Fitting a nanobody to a bacterial DUF2442 protein

An acidic surface interrupted by hydrophobic side chains poses two chemical problems. A binder must cover the nonpolar groups, yet leave each carboxylate with a polar partner or access to water. The target here, a bacterial DUF2442 domain-containing protein, presents such a site.

Target sequence: MWDMNDVCKIECRGAYSYWIQFDDGHCGEVDFSSYLGKGPVFEPLKELGFFKQAIIDGGTIAWPNGADIAPETLYEELEEPVSRVAEEPPEYNAGSGK

Starting nanobody (VHH): QVQLVESGGGSVQAGGSLRLSCAASGNISDIRIMGWFRQGPGKEREGVASIRRRSGSTYYTDSVKGRFTISQDNAKNTIYLQMNSLKPEDTAMYFCAGLALWLDSDGRSQKEEYWGRGTQVTVSS

Co-folded model of the target and the binder:
Amino acid sequence: MWDMNDVCKIECRGAYSYWIQFDDGHCGEVDFSSYLGKGPVFEPLKELGFFKQAIIDGGTIAWPNGADIAPETLYEELEEPVSRVAEEPPEYNAGSGK
Amino acid sequence: QVQLVESGGGSVQAGGSLRLSCAASGNISDIRIMGWFRQGPGKEREGVASIRRRSGSTYYTDSVKGRFTISQDNAKNTIYLQMNSLKPEDTAMYFCAGLALWLDSDGRSQKEEYWGRGTQVTVSS
Repeated sequence: MWDMNDVCKIECRGAYSYWIQFDDGHCGEVDFSSYLGKGPVFEPLKELGFFKQAIIDGGTIAWPNGADIAPETLYEELEEPVSRVAEEPPEYNAGSGK
Repeated sequence: QVQLVESGGGSVQAGGSLRLSCAASGNISDIRIMGWFRQGPGKEREGVASIRRRSGSTYYTDSVKGRFTISQDNAKNTIYLQMNSLKPEDTAMYFCAGLALWLDSDGRSQKEEYWGRGTQVTVSS
């Protein structure tokens, strides 16, 4: 059995972004825009009202239609260099303009 | 079909060192985390150390911190466990394990664990 960290807090931070904290204190912002093309389960996330409805379920972020991200994958994404986040233009900041 | 093959186990005196290797072969592209587990006599299997293949980040259980080092050579699809300052309580069957993560065609998260057969480490007092 792997030692798994669970998500314990989430906070929507704008278009396709959530701040996520794990139970070991590891935290940061995750951009979910790359998931929008990865299968039918993620298509409803294109609508920002639905995107904002995520909850913590099963130790990870999940949406009402059953879409979720493996907590191990989320943890890995938070280990990526911060420079990617700092360099990307906020194309999806207009998410308030549904 | 993923195969994990351990080597490097054996017997050593307390204070000694051993280096374990685990070579991964087959369809390993989705393996994101690899690590070492152990099961001592009359004990439950426990995690010892792990490494995230993409970032190189490592984890160690408290009882081995400062004595054991996990490392990887991704060109050879191999991880290593350098075990120094060995103690009799480190005596166990050591297993290599891998955790595969992927999204299926619907986008749903999938995971699978792969296990080697184990290699015995015996530390004499």

Numbering is sequential along each chain and follows no antibody scheme. At the start, the binder's framework and all three binding loops (CDRs) surround target W2. CDR1 and CDR2 also face the acidic helix bearing target E72 and E76, while CDR3 reaches target V41 and the D68–A70 loop. All structures and changes in binding described here are computed, and none is measured.

Variant 1. R54Y+E113Q alters a CDR2 arginine that forms a salt bridge with target E76 and a CDR3 glutamate that hydrogen-bonds to target W2. The pair is predicted to impair binding severely relative to the starting design. No reliable complex emerges, so the loss may reflect either contact or both.

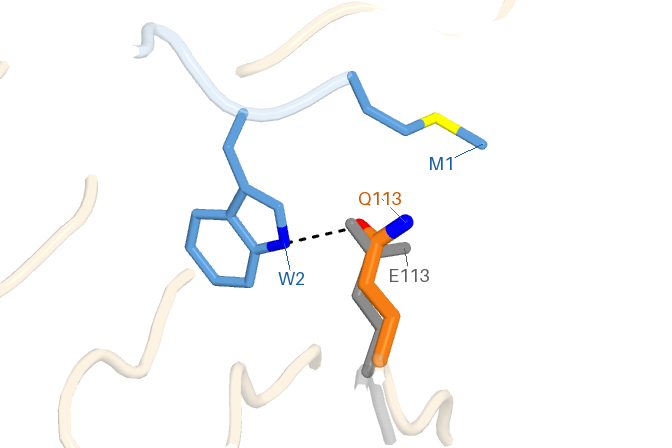
E113Q beside target M1 and W2, with the old side chain gray, the new one orange and target residues blue. Here and below, any dashes link polar atoms that lie close in one sampled model; only those that persist from model to model count as bonds in the text.

Variant 2. I33M+S109N changes a CDR1 residue resting against target W2 and E72, and a CDR3 serine hydrogen-bonded to the backbone of target D68 and A70. It outperforms the start in silico and becomes the current lead. M33 lies against target W2 and M4, while N109 keeps both backbone bonds and adds a hydrogen bond to D68. The amide's extra bonding capacity and methionine's flexibility may each help.

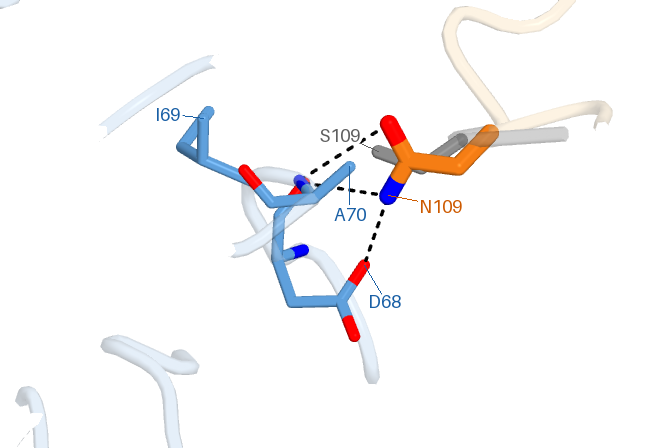
S109N with target D68, I69 and A70.

Variant 3. L101P+S105D+R108N falls within CDR3. L101 contacts target E72, S105 grazes target K38–P40, and R108 grazes target V41 and G66. Predicted binding is greatly impaired. P101 still meets E72, but N108 has no lasting contact and binder Y59 loses its hydrogen bond to target D3. Proline may strain the loop, and a more negative binder may suit this acidic target poorly.

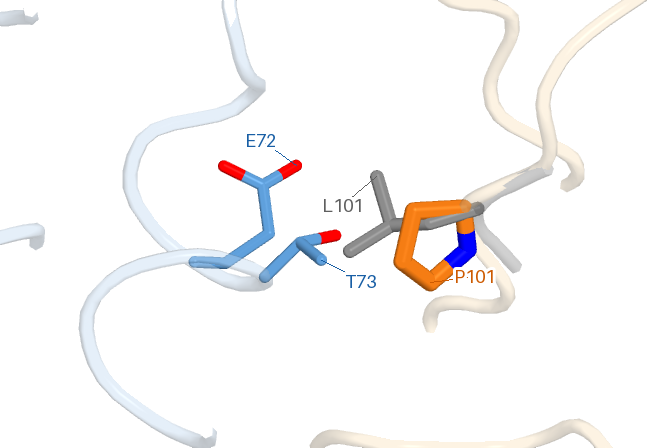
L101P with target E72 and T73.

Variant 4. A97T+G98D enlarges two CDR3 residues, the first packed against target W2 and the second just within its reach. The variant underperforms badly in silico and has no dependable docking geometry. Crowding or burial of a charge near the tryptophan is a plausible cause.

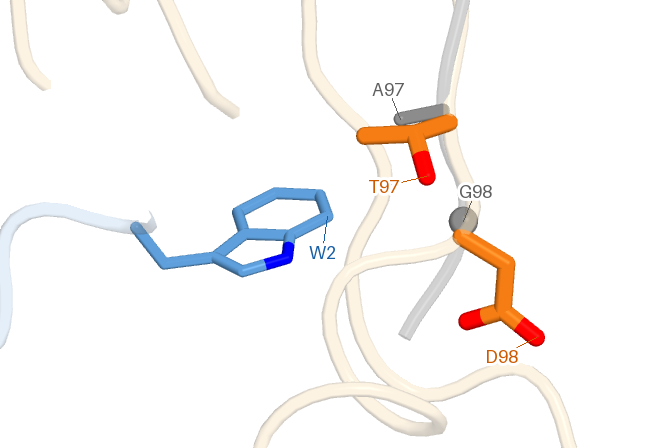
A97T+G98D near target W2, overlaid on the earlier design's pose.

Variant 5. Y59T+S105R replaces the CDR2 tyrosine hydrogen-bonded to target D3 and the serine skimming target K38–P40. Predicted binding is essentially unchanged, and the current lead stays. T59 touches D3 without the hydrogen bond, and R105 remains peripheral, suggesting that neither that bond nor the serine is critical.

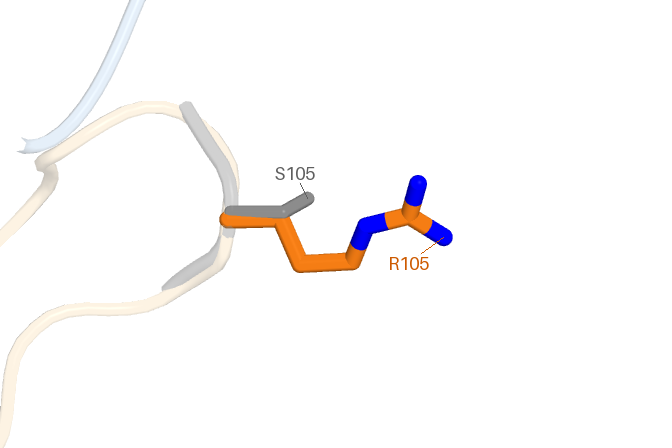
S105R, with no target residue close enough to draw.

Variant 6. R54F+A97L changes residues lying against target E76 and W2, respectively. This combination is predicted to impair binding. L97 still contacts W2, but F54 only brushes E76. A phenyl ring offers a carboxylate little, although leucine's bulk could also be responsible.

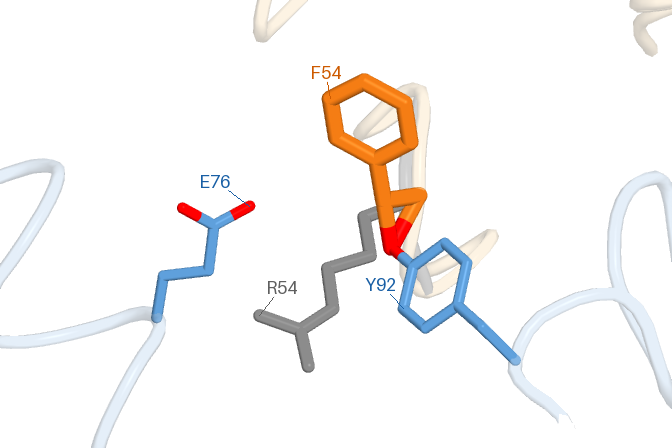
R54F with target E76 and Y92, the old binder overlaid on the new pose.

Variant 7. D106H+R108T+N109I alters three CDR3 residues. D106 shares a backbone hydrogen bond with target V41, R108 grazes target V41 and G66, and N109 bonds to target D68 and A70. In silico it underperforms by a wide margin, with no trustworthy complex. Isoleucine's side chain cannot make asparagine's hydrogen bonds, a likely cost that is not isolated here.

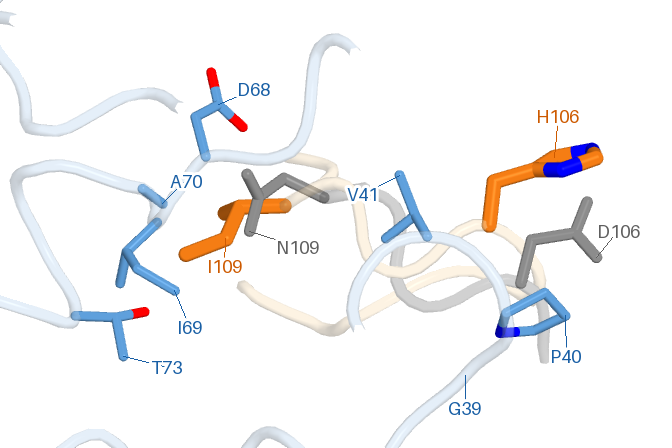
D106H+N109I on the earlier design's pose, near target G39–V41, D68–A70 and T73.

Variant 8. M33I+L101F replaces the methionine against target W2 and M4 and the leucine against target E72. The variant runs level with the current lead in silico and is not kept. I33 retains both partners, and F101 spreads across target E72, T73 and E76. Meanwhile, binder G107 gains a backbone bond to target K38 as binder D106 loses its bond to target V41, so gains and losses may cancel.

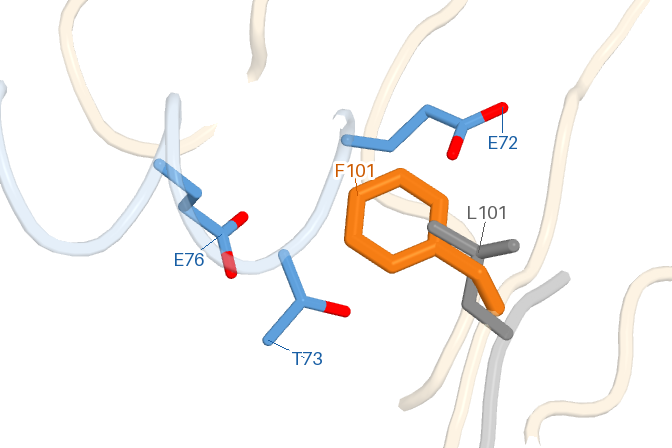
L101F with target E72, T73 and E76.

Variant 9. G98K+S105H+R108K changes three CDR3 residues with only glancing target contacts: G98 with W2, S105 with K38–P40, and R108 with V41 and G66. The swaps are predicted to impair binding sharply, and the binder cannot be placed reliably. As in variant 4, charge at position 98 is a suspect.

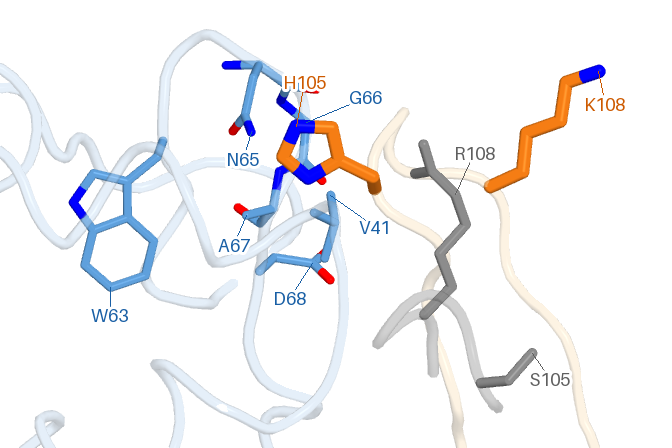
S105H+R108K on the earlier design's pose, near target V41, W63 and N65–D68.

Variant 10. G98R+E113A alters two neighbors of target W2, the glycine that grazes it and the glutamate that hydrogen-bonds to it. The result underperforms heavily in silico and yields no credible complex. Alanine cannot supply that bond, and arginine puts bulk and charge near the ring. Either might suffice.

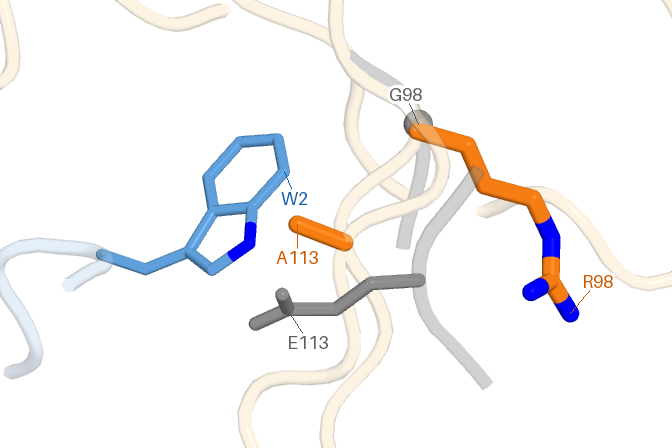
G98R+E113A near target W2, overlaid on the earlier design's pose.

Variant 11. R32Y+Y59I replaces a CDR1 arginine salt-bridged to target E76 and the tyrosine bonded to target D3. Predicted binding is impaired. Y32 rests against target E72 and E76, and I59 against D3, but both polar interactions are gone. This packing apparently does not repay their loss.

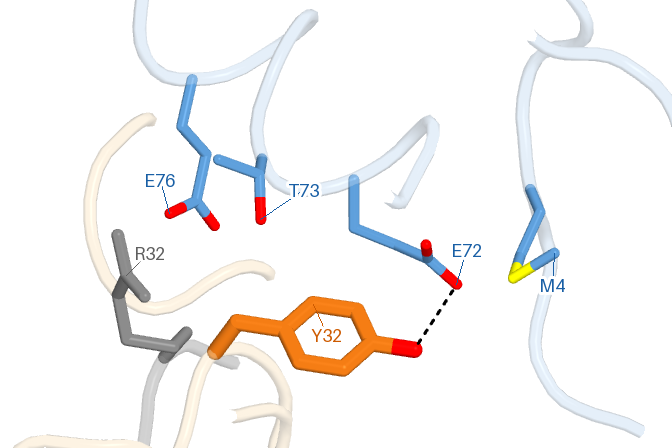
R32Y with target M4, E72, T73 and E76.

Variant 12. G98V+D106Y changes the glycine near target W2 and the aspartate whose backbone bonds to target V41. The pair is predicted to improve binding and becomes the current lead. Y106 keeps the backbone bond and adds packing against target P40, while V98 still only grazes W2 and binder Y59 loses its bond to target D3. Aromatic rings pair well with proline, a plausible source of the gain, though valine may also steady the loop.

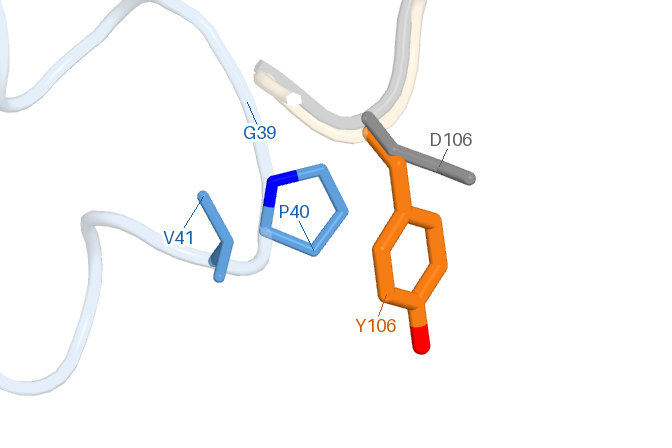
D106Y with target G39, P40 and V41.

Variant 13. R32L+R54W removes two arginines that form salt bridges with target E76 in the current lead, where R32 also hydrogen-bonds to target T73. The variant underperforms in silico. L32 contacts target E72 and E76, whereas W54 scarcely reaches E76. Binder R52 and S55 give up polar bonds to target E79 and gain contacts with E76. The new contacts seem too weak to replace the lost charge pairs.

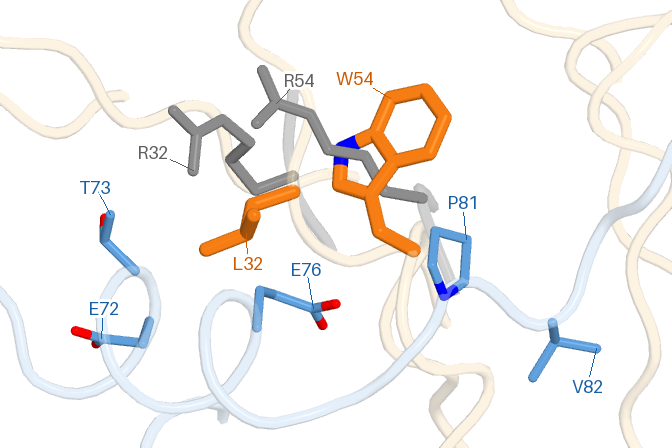
R32L+R54W with target E72, T73, E76, P81 and V82.

Variant 14. S50G+S55A+S105V replaces three serines. In CDR2, S50 contacts target W2 and S55 hydrogen-bonds to target E79, while S105 skims target K38–P40. The swaps are predicted to impair binding. G50 and A55 lose steady contact, and V105 stays marginal. Binder R52 and K111 also lose their salt bridges to target E79 and E72. These losses probably outweigh new contacts from binder M33 to target E72 and from R52 to target N5.

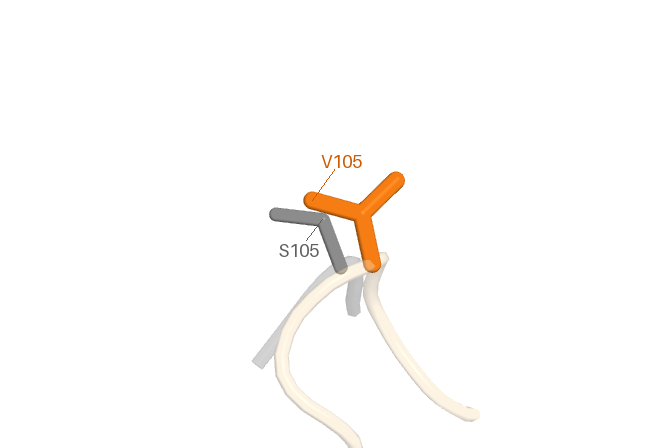
S105V, with no target residue near enough to show.

Variant 15. R32L+G107F changes the arginine bonded to target T73 and E76, and a CDR3 glycine lightly touching target K38, G39, V41 and F42. It underperforms drastically in silico, without a reliable docked structure. Position 107 may need glycine's small size or backbone freedom, although the arginine is lost too.

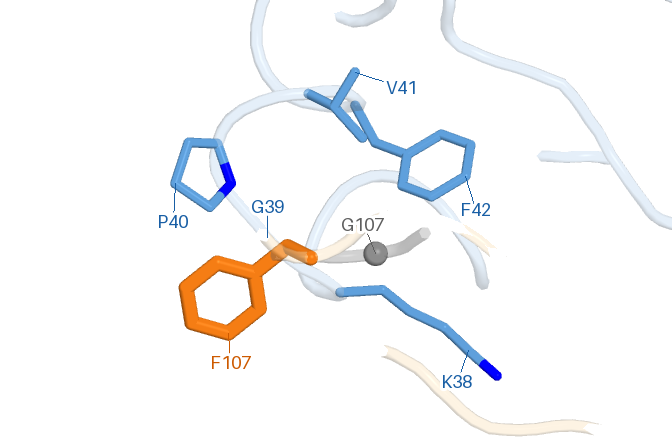
G107F with target K38 through F42.

Variant 16. R54W+K111E alters two salt-bridging residues, R54 paired with target E76 and CDR3's K111 paired with target E72. Predicted binding is impaired. W54 makes a backbone hydrogen bond with E76, but E111 has no stable contact and binder R52 loses its bridge to target E79. Repulsion between E111 and E72 is a likely contributor.

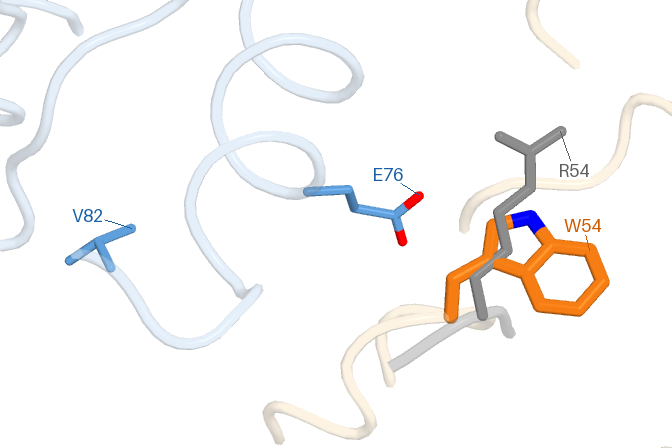
R54W with target E76 and V82.

Variant 17. Y106L+N109H replaces the tyrosine at target P40 and V41 and the asparagine bonded to target D68 and A70. The pair is predicted to impair binding greatly. L106 preserves the tyrosine's contacts, and H109 keeps the backbone bonds and adds packing against target I69, losing only the extra D68 bond. The contacts do not explain so large a decline.

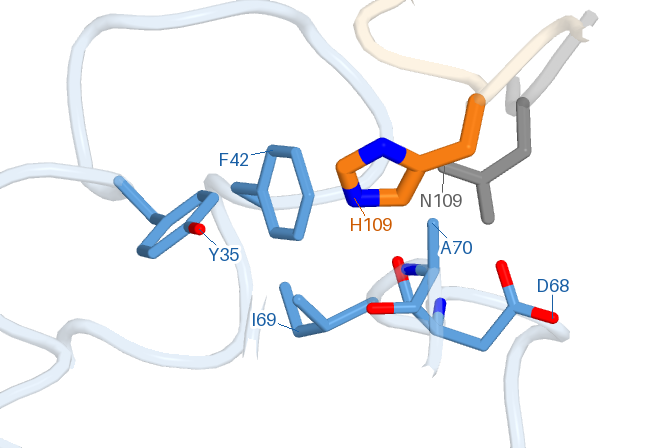
N109H with target Y35, F42 and D68–A70.

Variant 18. Y106T+N109S puts smaller residues at those same sites, facing target P40 and V41 and the D68–A70 loop. It underperforms the current lead in silico. The backbone bonds survive, but packing against P40 and A70 and the extra D68 bond disappear. Backbone bonding thus appears to supply only part of these positions' value.

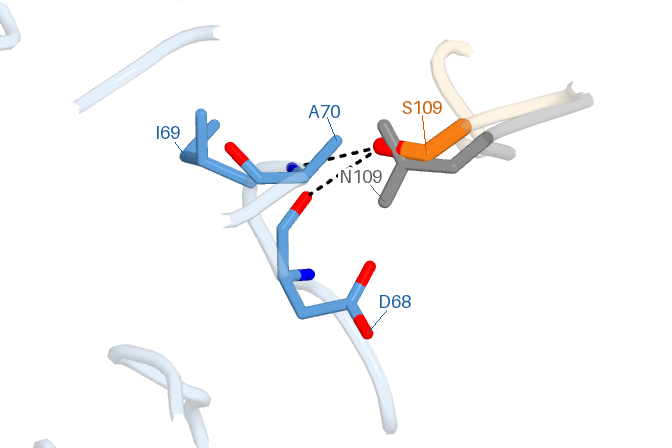
N109S with target D68, I69 and A70.

Variant 19. R32L+R54W+L101V replaces both arginines paired with target E76 and shortens the leucine against target E72. It outperforms the current lead in silico and takes its place. L32 covers target E72 and T73, W54 packs against E76 and makes a backbone hydrogen bond with it, and V101 only brushes target A70, E72 and T73. Binder R52 and R53 gain bonds to target N5 and E76, respectively, while R52 and S55 release target E79. Only L101V distinguishes this from variant 13, so it accounts for the reversal in this background, perhaps by giving the other two side chains room to settle.

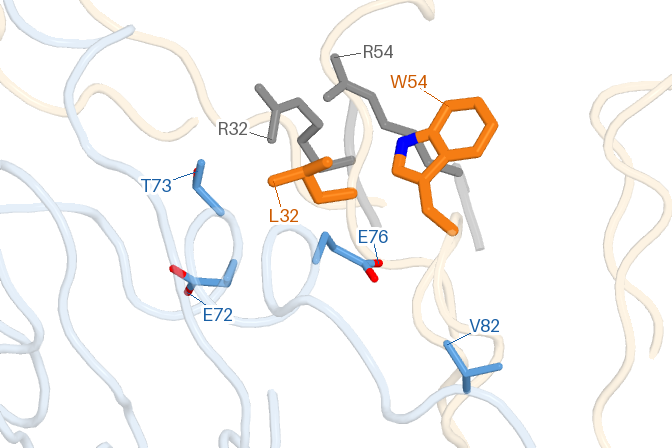
R32L+R54W with target E72, T73, E76 and V82.

Variant 19 is the best design overall and far outperforms the start in silico. It carries R32L+I33M+R54W+G98V+L101V+D106Y+S109N.

Final sequence: QVQLVESGGGSVQAGGSLRLSCAASGNISDILMMGWFRQGPGKEREGVASIRRWSGSTYYTDSVKGRFTISQDNAKNTIYLQMNSLKPEDTAMYFCAVLAVWLDSYGRNQKEEYWGRGTQVTVSS

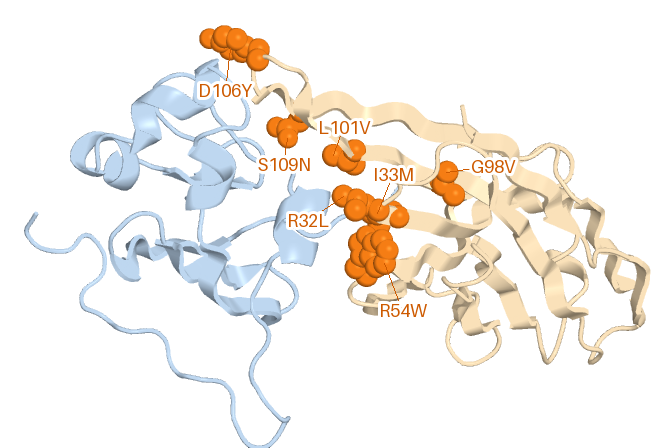
The final complex, with the target pale blue, the binder pale orange and side chains that differ from the start as orange spheres.

Around target W2, the predictions favor a mostly nonpolar enclosure, formed by binder M33, F37, S50, A97 and L99, with a hydrogen bond from E113. Glycine or valine fits at binder position 98. Further along CDR3, they favor tyrosine at 106 against target P40 and V41, and asparagine at 109 to bond with the target's D68–A70 loop, although neither swap is tested alone.

At the acidic helix, the predictions favor keeping binder K111 positive opposite target E72. Binder positions 32 and 54 can be salt-bridging arginines, but leucine and tryptophan do better when accompanied by the smaller valine at 101, with CDR2 hydrogen bonds satisfying target E76.

The binder changes to avoid, each inferred from combined swaps, are charge at 98, proline at 101, bulk at 107, an acid at 111, replacement of N109 or E113, and removal of the arginines at 32 and 54 without the accompanying change at 101.